# Designing a nanobody against a response regulator domain

The target is a response regulatory domain-containing protein from the Patescibacteria group. The binder is a nanobody, numbered sequentially along its chain rather than by an antibody convention.

Target sequence: MPEKKTVLVIEDEPSLQEALKLKLGKAGVEVFTASSGEEALEVLKTLRPTLVSLDLLLPKINGLEVLRQIRQNPETANLPVIVVSVSGGNEKLRQAFSFNVVDYIIKSEYTIEEIVKKLKEVLKNL

Starting nanobody: QVQLQESGGGLVQPGGSLRLSCAASGRLSSYYSDSWFRQAPGKEREFVATARNSDGRTFYADSVQGRFTVSRDNAKNTVYLQMNSLKPEDTAVYYCAILQLYPSGTIERYWGQGTQVTVSS

In silico complex, binder last:
């Protein structure tokens, strides 16, 4: 495939998911979405995104388990992942950094535009 | 290739302080983070602290929050971990690490050799 940048947005909150898709799309980024951990892992069987934006608070399979499985699978083990989550709870933060996340973004500390800017800055280095 | 060298470990009494240093040599990418991890005997290596190069923001494990401070001297390409109010449970080998983002679309983590910190009376 061409070297077009792609992002997988894993987010169960529909308005945020759609906003990220729209704003990244306007920046020329191809965006795929998943609304659950199960859907995310299914998509990752065939999609090789440039970057994953991961919400840790997902229904059923939580985002940390998604991250663990990404790192355990040799096909995705070195995939850049940014956490974008409502919670900076200490255990979630510790585990995320143990799984080599590129950044940890607490949603309440940033506007959507700032979050998009952080995602684009990481993509610019890929 | 990035090479990391820790220093500053040692034996200290509870309540004491130590400052760890981690000197990096080799080429750093434009997007990386500095981290400290530690490993106590018989335990898995665990996250302690990190700092992002893009905005300098730091994150700490709950067990060290308020007692440890991570900082960087860009001129010396050296990251520090200031450890205050040390407790016996802080006894571990401390490792510095750098996570780099590569244009190839991958991440890579580099580790130092480790420096022993022992807190006992």
């Amino acid at each position: 495939m061409p070297e077009k940048k792609t992002v997988l947005v894993i987010e169960d909150e529909p308005s945020l998911q759609e906003a990220l898709k729209l704003k990244l799309g306007k920046a020329g980024v191809e965006v795929f979405t998943a609304s659950s951990g199960e859907e995310a892992l299914e998509v990752l069987k065939t999609l090789r995104p440039t970057l994953v934006s991961l919400d840790l608070l997902l229904p059923k399979i939580n985002g940390l388990e998604v991250l663990r499985q990404i790192r355990q699978n040799p096909e995705t083990a070195n995939l850049p992942v940014i956490v974008v989550s409502v919670s900076g709870g200490n255990e979630k933060l510790r585990q995320a950094f143990s799984f080599n996340v590129v950044d940890y973004i607490i949603k309440s500390e940033y506007t959507i535009e700032e979050i998009v800017k952080k995602l684009k800055e990481v993509l610019k280095n890929l | 290739q990035v090479q990391l060298q820790e220093s500053g470990g040692g034996l200290v009494q509870p309540g004491g302080s130590l400052r760890l240093s981690c000197a990096a040599s080799g080429r750093l990418s434009s997007y990386y983070s500095d981290s400290w991890f530690r490993q106590a005997p018989g335990k898995e290596r665990e996250f302690v602290a990190t700092a992002r190069n893009s905005d300098g923001r730091t994150f700490y494990a709950d067990s060290v929050q308020g007692r440890f401070t991570v900082s960087r001297d860009n001129a010396k390409n050296t990251v520090y971990l200031q450890m205050n109010s040390l407790k016996p449970e802080d006894t571990a080998v401390y490792y510095c690490a750098i996570l780099q983002l590569y244009p190839s679309g991958t991440i890579e983590r580099y580790w130092g050799q480790g420096t022993q910190v022992t807190v006992s009376s």

The target's site includes a helix bearing Leu93, Arg94 and Phe97, a strand bearing Asp103 and Tyr104, and another helix bearing Lys118, Val122 and Asn125. Loops add Asn78, Pro80, Asn100, Val102, Tyr110 and Leu126.

All structures and changes in binding described here come from computation, not from experiment. Each step makes substitutions in the template, the best design so far, and is judged against it.

## The CDR loops across the site

Step 1 combines T50Y in CDR2 with P103M in CDR3. The predicted effect is strongly negative, and the variant has no reliable pose. In the template, the binder's Thr50 rests against the target's Phe97, while its Pro103 only grazes the target's Asn125 and Leu126. A bulky tyrosine may crowd Phe97, or losing proline may loosen the loop, but the pair cannot be separated. Neither is kept.

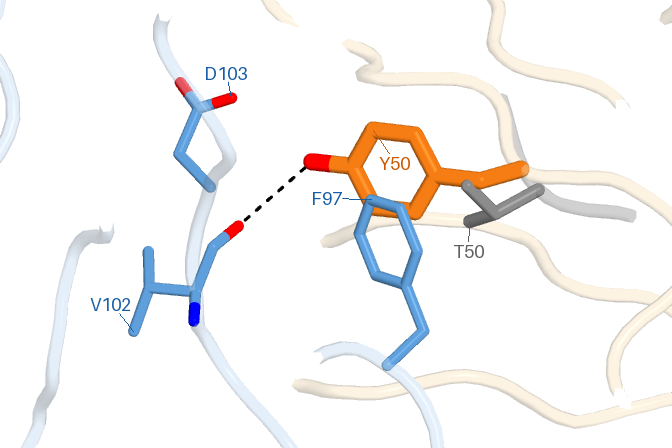
Close-up of T50Y with the target's Phe97, Val102 and Asp103; in the close-ups, old side chains are gray, new ones orange and target residues blue. Only one of the repeated predictions is pictured each time, with dashes for its possible hydrogen bonds; the text follows the consensus of the predictions, so the two can differ.

In step 2, Y31F in CDR1 accompanies R57M in CDR2, and the modelled interaction gets weaker. Phenylalanine keeps the tyrosine's packing on the target's Val102, Val122 and Asn125 but loses Glu121. The binder's Arg57 forms a salt bridge with the target's Glu109 and a hydrogen bond to Tyr110, whereas methionine only brushes Tyr110. Both substitutions remove polar groups, so either could be responsible. The template stands.

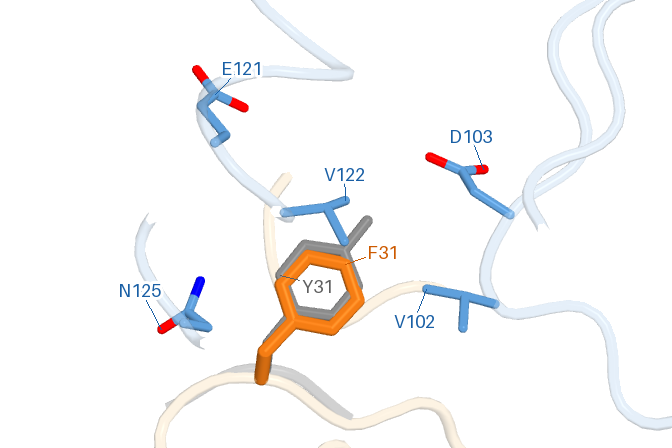
Y31F, shown with the target's Val102, Asp103, Glu121, Val122 and Asn125.

Step 3 makes L99E and T106V, both in CDR3. Predicted affinity decreases sharply, and the binder can no longer be placed with confidence. Its Leu99 normally lies against the target's Asn100, and its Thr106 against Asn78. Glutamate may be costly to bury where leucine sits, although valine also removes a hydroxyl at the same time. Both are discarded.

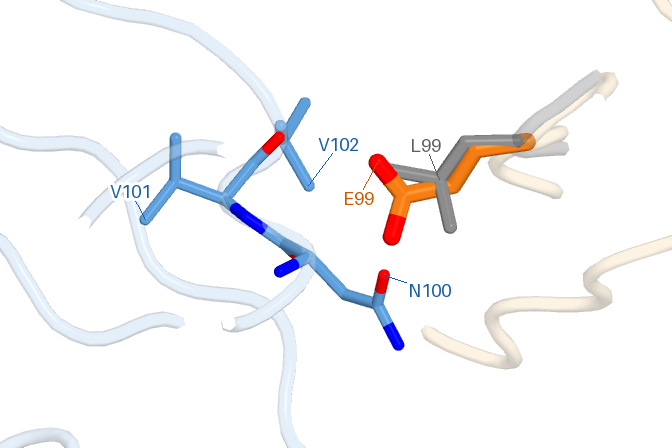
L99E near the target's Asn100, Val101 and Val102, with the variant laid onto the earlier design's pose.

## CDR2 at the helix and strand

Step 4 tests F59V alone, which is predicted to diminish binding greatly. The binder's Phe59 spans the target's Leu93, Phe97 and Tyr104, a hydrophobic patch well suited to an aromatic ring. Valine reaches Leu93 and Phe97 but falls short of Tyr104. Salt bridges from the binder's Glu46 and Arg57 to the target's Arg94 and Glu109 also vanish. A new hydrogen bond from the binder's Arg109 to the backbone of the target's Phe97 apparently cannot compensate.

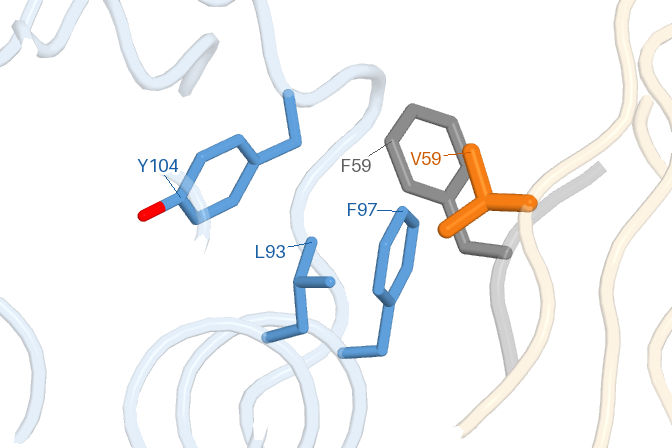
F59V beside the target's Leu93, Phe97 and Tyr104.

With F59M in step 5, the modelled interaction gets much weaker. Methionine is long enough to touch the target's Leu93, Phe97 and Tyr104, and elsewhere the binder's Leu101 shifts from the target's Pro80 to Val102. Since the local partners are unchanged, reach alone does not explain the result. A flat, rigid ring probably fills the patch better than a flexible chain.

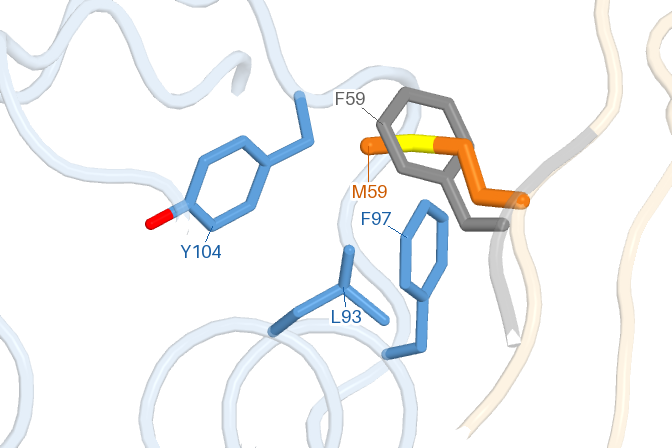
F59M with the target's Leu93, Phe97 and Tyr104.

Step 6 introduces F59D, and the predicted effect is heavily negative. Aspartate makes only marginal contact with the target's Phe97 and leaves Leu93 and Tyr104. The binder's Phe37 and Leu101 gain packing on the target's Phe97 and Val102, respectively, but a short, charged side chain is likely a poor cover for a nonpolar surface. The template keeps Phe59.

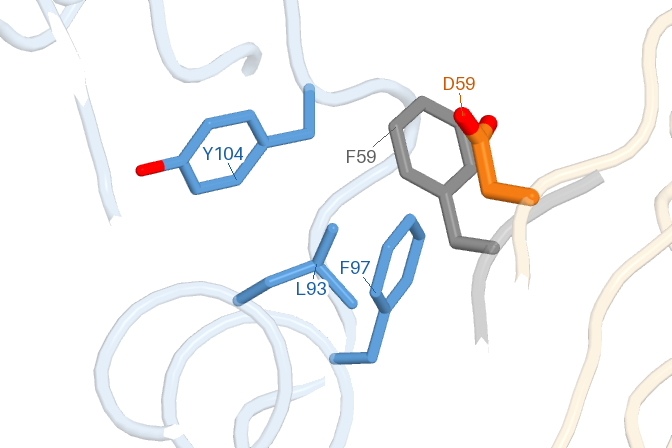
F59D and the target's Leu93, Phe97 and Tyr104.

## CDR3 and the target's loops

In step 7, I107D brings a large decrease in predicted affinity. The binder's Ile107 packs against the target's Asn78, Pro80 and Asn100, and its backbone hydrogen-bonds to that of Asn78. The variant adopts a different pose, with the aspartate near the like-charged Glu39 of the target. This suggests that the isoleucine side chain helps hold the backbone pairing in place, and it stays.

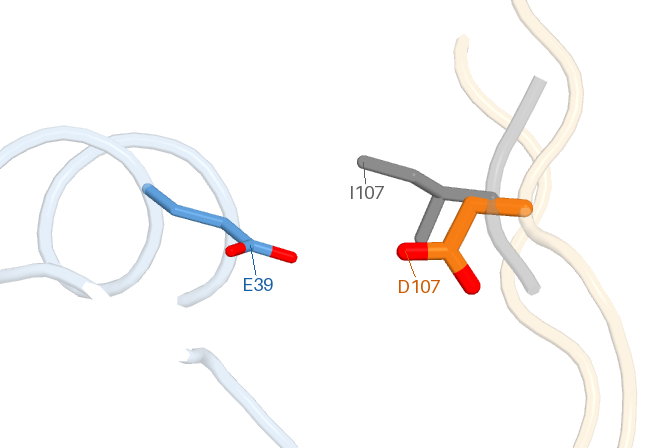
I107D with the target's Glu39, the old binder laid onto the new pose.

Step 8, P103W, leaves predicted binding about the same. Tryptophan, like proline, only skims the target's Asn125 and Leu126, while the binder's Leu101 picks up the target's Val102. The position seems exposed enough to accept a large ring without making use of it. The substitution is not adopted.

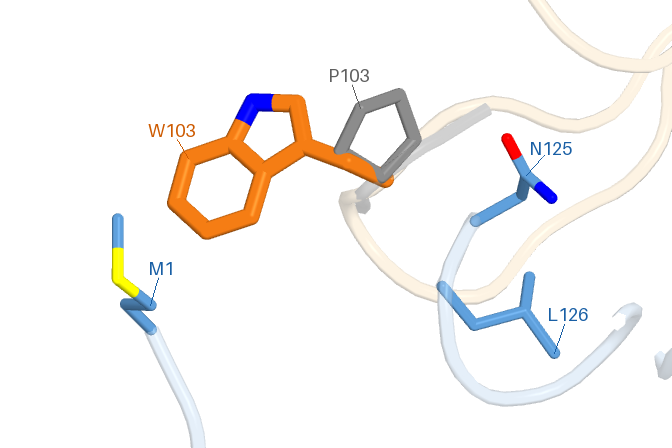
P103W with the target's Met1, Asn125 and Leu126.

Step 9 tries L99Y by itself. It is predicted to diminish binding severely, and no dependable pose emerges. The loss now belongs to position 99 alone, where leucine sits against the target's Asn100. Tyrosine may be too large or too rigid for that space, though the uncertain structure cannot confirm this. Leucine is retained.

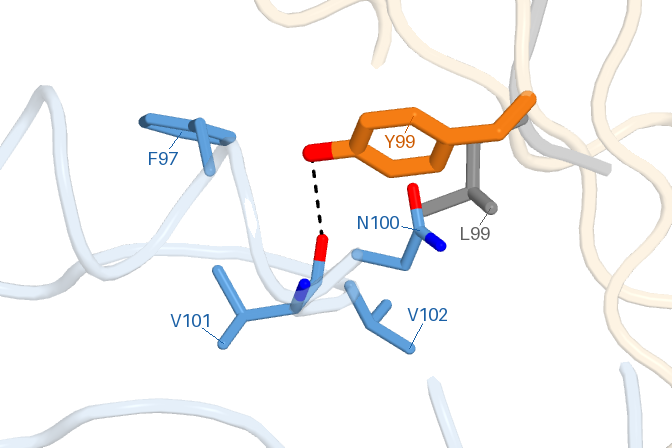
L99Y among the target's Phe97, Asn100, Val101 and Val102.

Step 10 makes Y102L, and the modelled interaction gets stronger. Both the old tyrosine and the new leucine make only glancing contact with the target's Asn125 and Leu126. The binder's neighboring Leu101 trades the target's Pro80 for Val102, but the same shift accompanies F59M, so the contacts do not explain the gain. An effect on the shape of CDR3 is one possibility. The Y102L variant becomes the template.

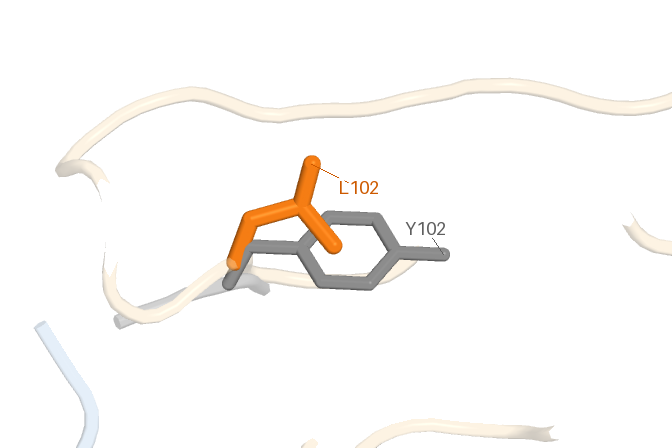
Close-up of Y102L, with no target residue near enough to be drawn.

For L99A in step 11, the predicted effect is strongly negative, and the pose is unresolved. Alanine removes most of the side chain that meets the target's Asn100. Taken with the tyrosine result, and less directly the glutamate one, this suggests that position 99 needs a nonpolar side chain of about leucine's size. The template is unchanged.

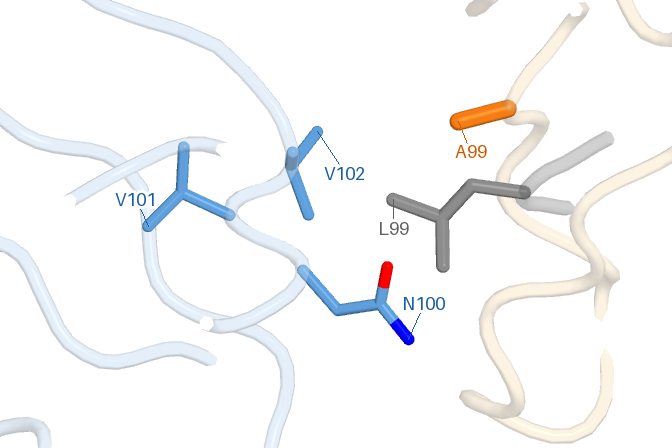
L99A near the target's Asn100, Val101 and Val102.

## The margins of the site

Step 12 pairs R57Q with L101P, and predicted affinity decreases steeply. In this template, the binder's Arg57 packs on and hydrogen-bonds to the target's Tyr110, despite the nearby positive charge of Lys118. Glutamine hardly reaches Tyr110 or Glu109. Proline gives up leucine's packing on the target's Val102 and Leu126, only grazing Asn125 and Leu126.

CDR1 shifts as well. The binder's Ser30 trades its hydrogen bond to the target's Asn125 for simple packing, and its Tyr31 leaves the target's Val102 and Val122 as its Tyr32 moves onto Val102. With such widespread change, neither substitution can be singled out, and both are dropped.

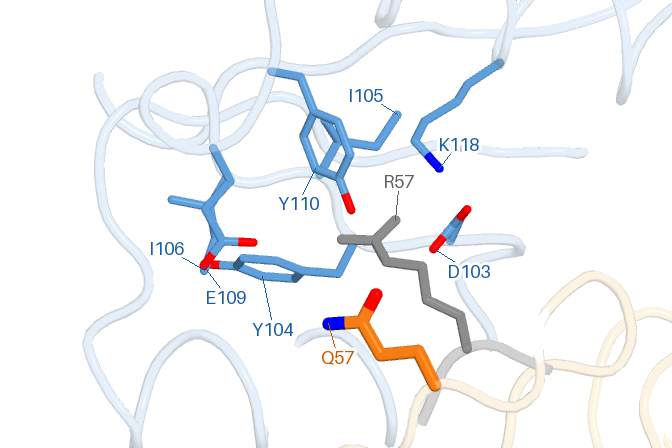
R57Q with the target's Asp103, Tyr104, Ile105, Ile106, Glu109, Tyr110 and Lys118.

In step 13, S30T and R109W together make the modelled interaction far weaker, with no trustworthy pose. The binder's Ser30 normally hydrogen-bonds to the target's Asn125, and its Arg109 to Asn100. Threonine keeps a hydroxyl, so the bulky tryptophan is the more drastic change chemically, but nothing isolates its effect. Neither is carried forward.

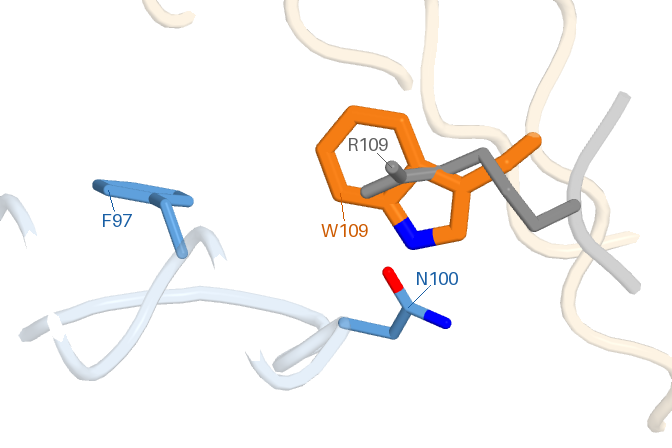
R109W beside the target's Phe97 and Asn100.

Step 14 places T106R in CDR3, with essentially no change in predicted affinity. Arginine lies against the target's Asn78 just as threonine does. Its extra length and charge find no new partner and presumably extend into solvent. The template keeps threonine.

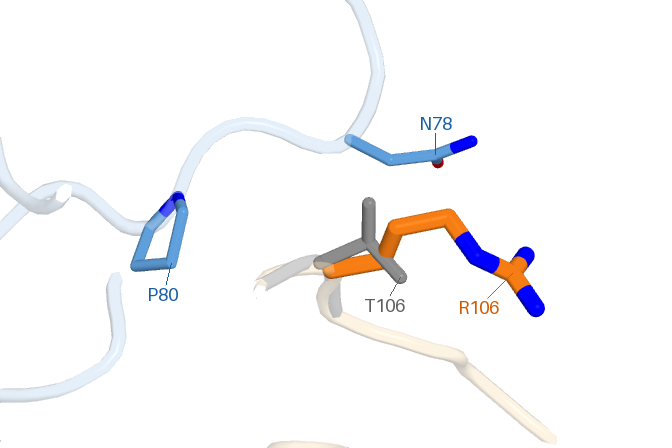
T106R with the target's Asn78 and Pro80.

Step 15, I107L, is predicted to diminish binding greatly and leaves the pose in doubt. The template's Ile107 packs on the target's Asn78 and Pro80 and pairs its backbone with Asn78. Leucine has the same size and similar hydrophobicity but branches farther from the backbone. Isoleucine's branching at the beta carbon may favor the extended conformation this pairing needs, which aspartate would also fail to provide. Isoleucine remains.

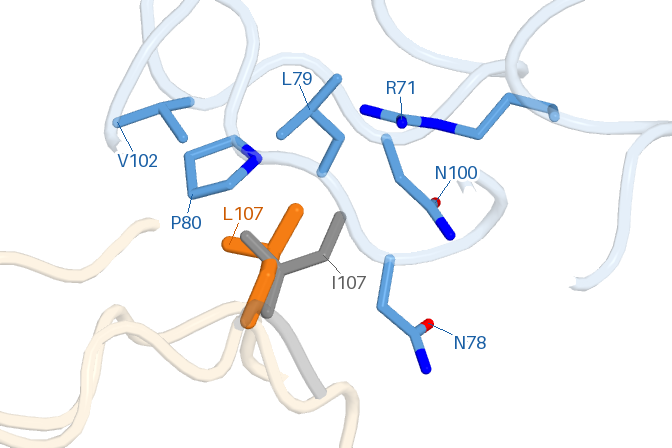
I107L with the target's Arg71, Asn78, Leu79, Pro80, Asn100 and Val102.

## Around the target's strand

Step 16 repeats F59M, now on the template carrying Y102L. The predicted effect is negative, though less severe than in step 5. Methionine again preserves contact with the target's Leu93, Phe97 and Tyr104. Seeing a loss in both backgrounds supports the inference that the ring's shape matters, and phenylalanine stays.

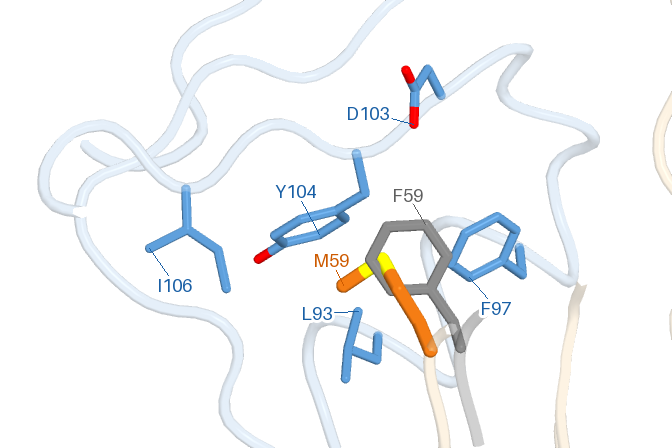
F59M with the target's Leu93, Phe97, Asp103, Tyr104 and Ile106.

Step 17 combines R52I in CDR2 with S104P in CDR3, a pair predicted to boost binding. Isoleucine still packs on the target's Asp103 but gives up the arginine's salt bridge. That aspartate now accepts a hydrogen bond from the binder's Tyr31 and forms a salt bridge with its Arg57. The new proline lightly touches the target's Leu126, where serine has no stable contact.

Nearby, the binder's Pro103 settles onto the target's Leu126, and its Leu101 gains Asn125. Proline may stiffen CDR3 in a useful shape, and isoleucine may free Asp103 for other partners, but the credit cannot be divided. Both substitutions enter the template.

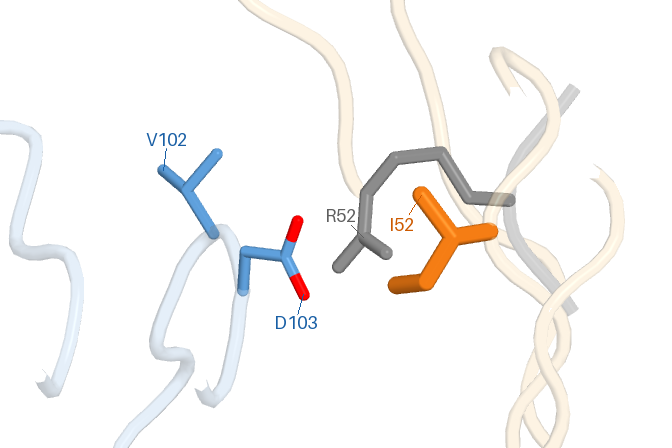
R52I with the target's Val102 and Asp103.

Step 18 makes S30K and Y31S in CDR1, and the modelled interaction is about as strong as before. Neither new residue holds a steady contact. The serine's hydrogen bond to the target's Asn125 disappears, as do the tyrosine's packing on Val102, Glu121, Val122 and Asn125 and its hydrogen bond to Asp103. However, the binder's Tyr32 moves in to pack on the target's Val102 and Val122 and hydrogen-bond to Asp103. This replacement plausibly offsets the loss. The template is retained.

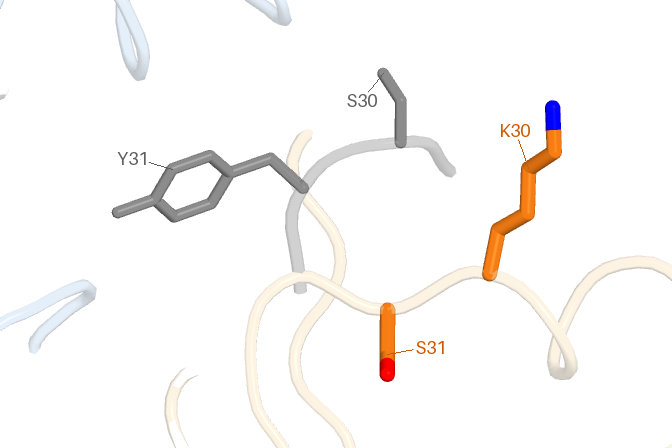
Y31S and S30K, with the old binder laid onto the new pose and no target residue near enough to be drawn.

## The whole interface

The best design is the one from step 17, carrying R52I, Y102L and S104P. Its predicted binding is far stronger than that of the starting nanobody, and its interface is modelled with confidence.

Final nanobody: QVQLQESGGGLVQPGGSLRLSCAASGRLSSYYSDSWFRQAPGKEREFVATAINSDGRTFYADSVQGRFTVSRDNAKNTVYLQMNSLKPEDTAVYYCAILQLLPPGTIERYWGQGTQVTVSS

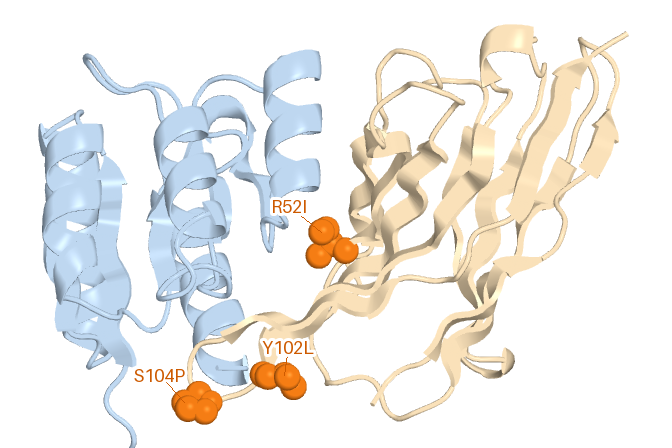
The whole final complex, with the target pale blue, the binder pale orange and the side chains that differ from the start as orange spheres.

The predictions favor an aromatic ring at binder position 59, covering the target's Leu93, Phe97 and Tyr104, with the binder's Phe47 and Thr50 also meeting Phe97. In CDR3, they favor leucine at 99 against the target's Asn100 and Val102, and isoleucine at 107 against Asn78 and Pro80. These positions appear to select for shape as well as hydrophobicity.

With less direct evidence, the predictions favor Leu101 and a CDR1 tyrosine on the binder to cover the target's Val102 and Val122. They also support keeping the binder's Arg57 for the target's Asp103 and Tyr110. The gains come from leucine at binder position 102 and from Ile52 together with Pro104, none of which makes extensive contact itself.

Binder positions 103 and 106 each tolerate a much larger side chain without predicted benefit. The changes to avoid are replacing the ring at 59, shrinking or enlarging the side chain at 99, altering the branching at 107, and putting a negative charge at any of these positions.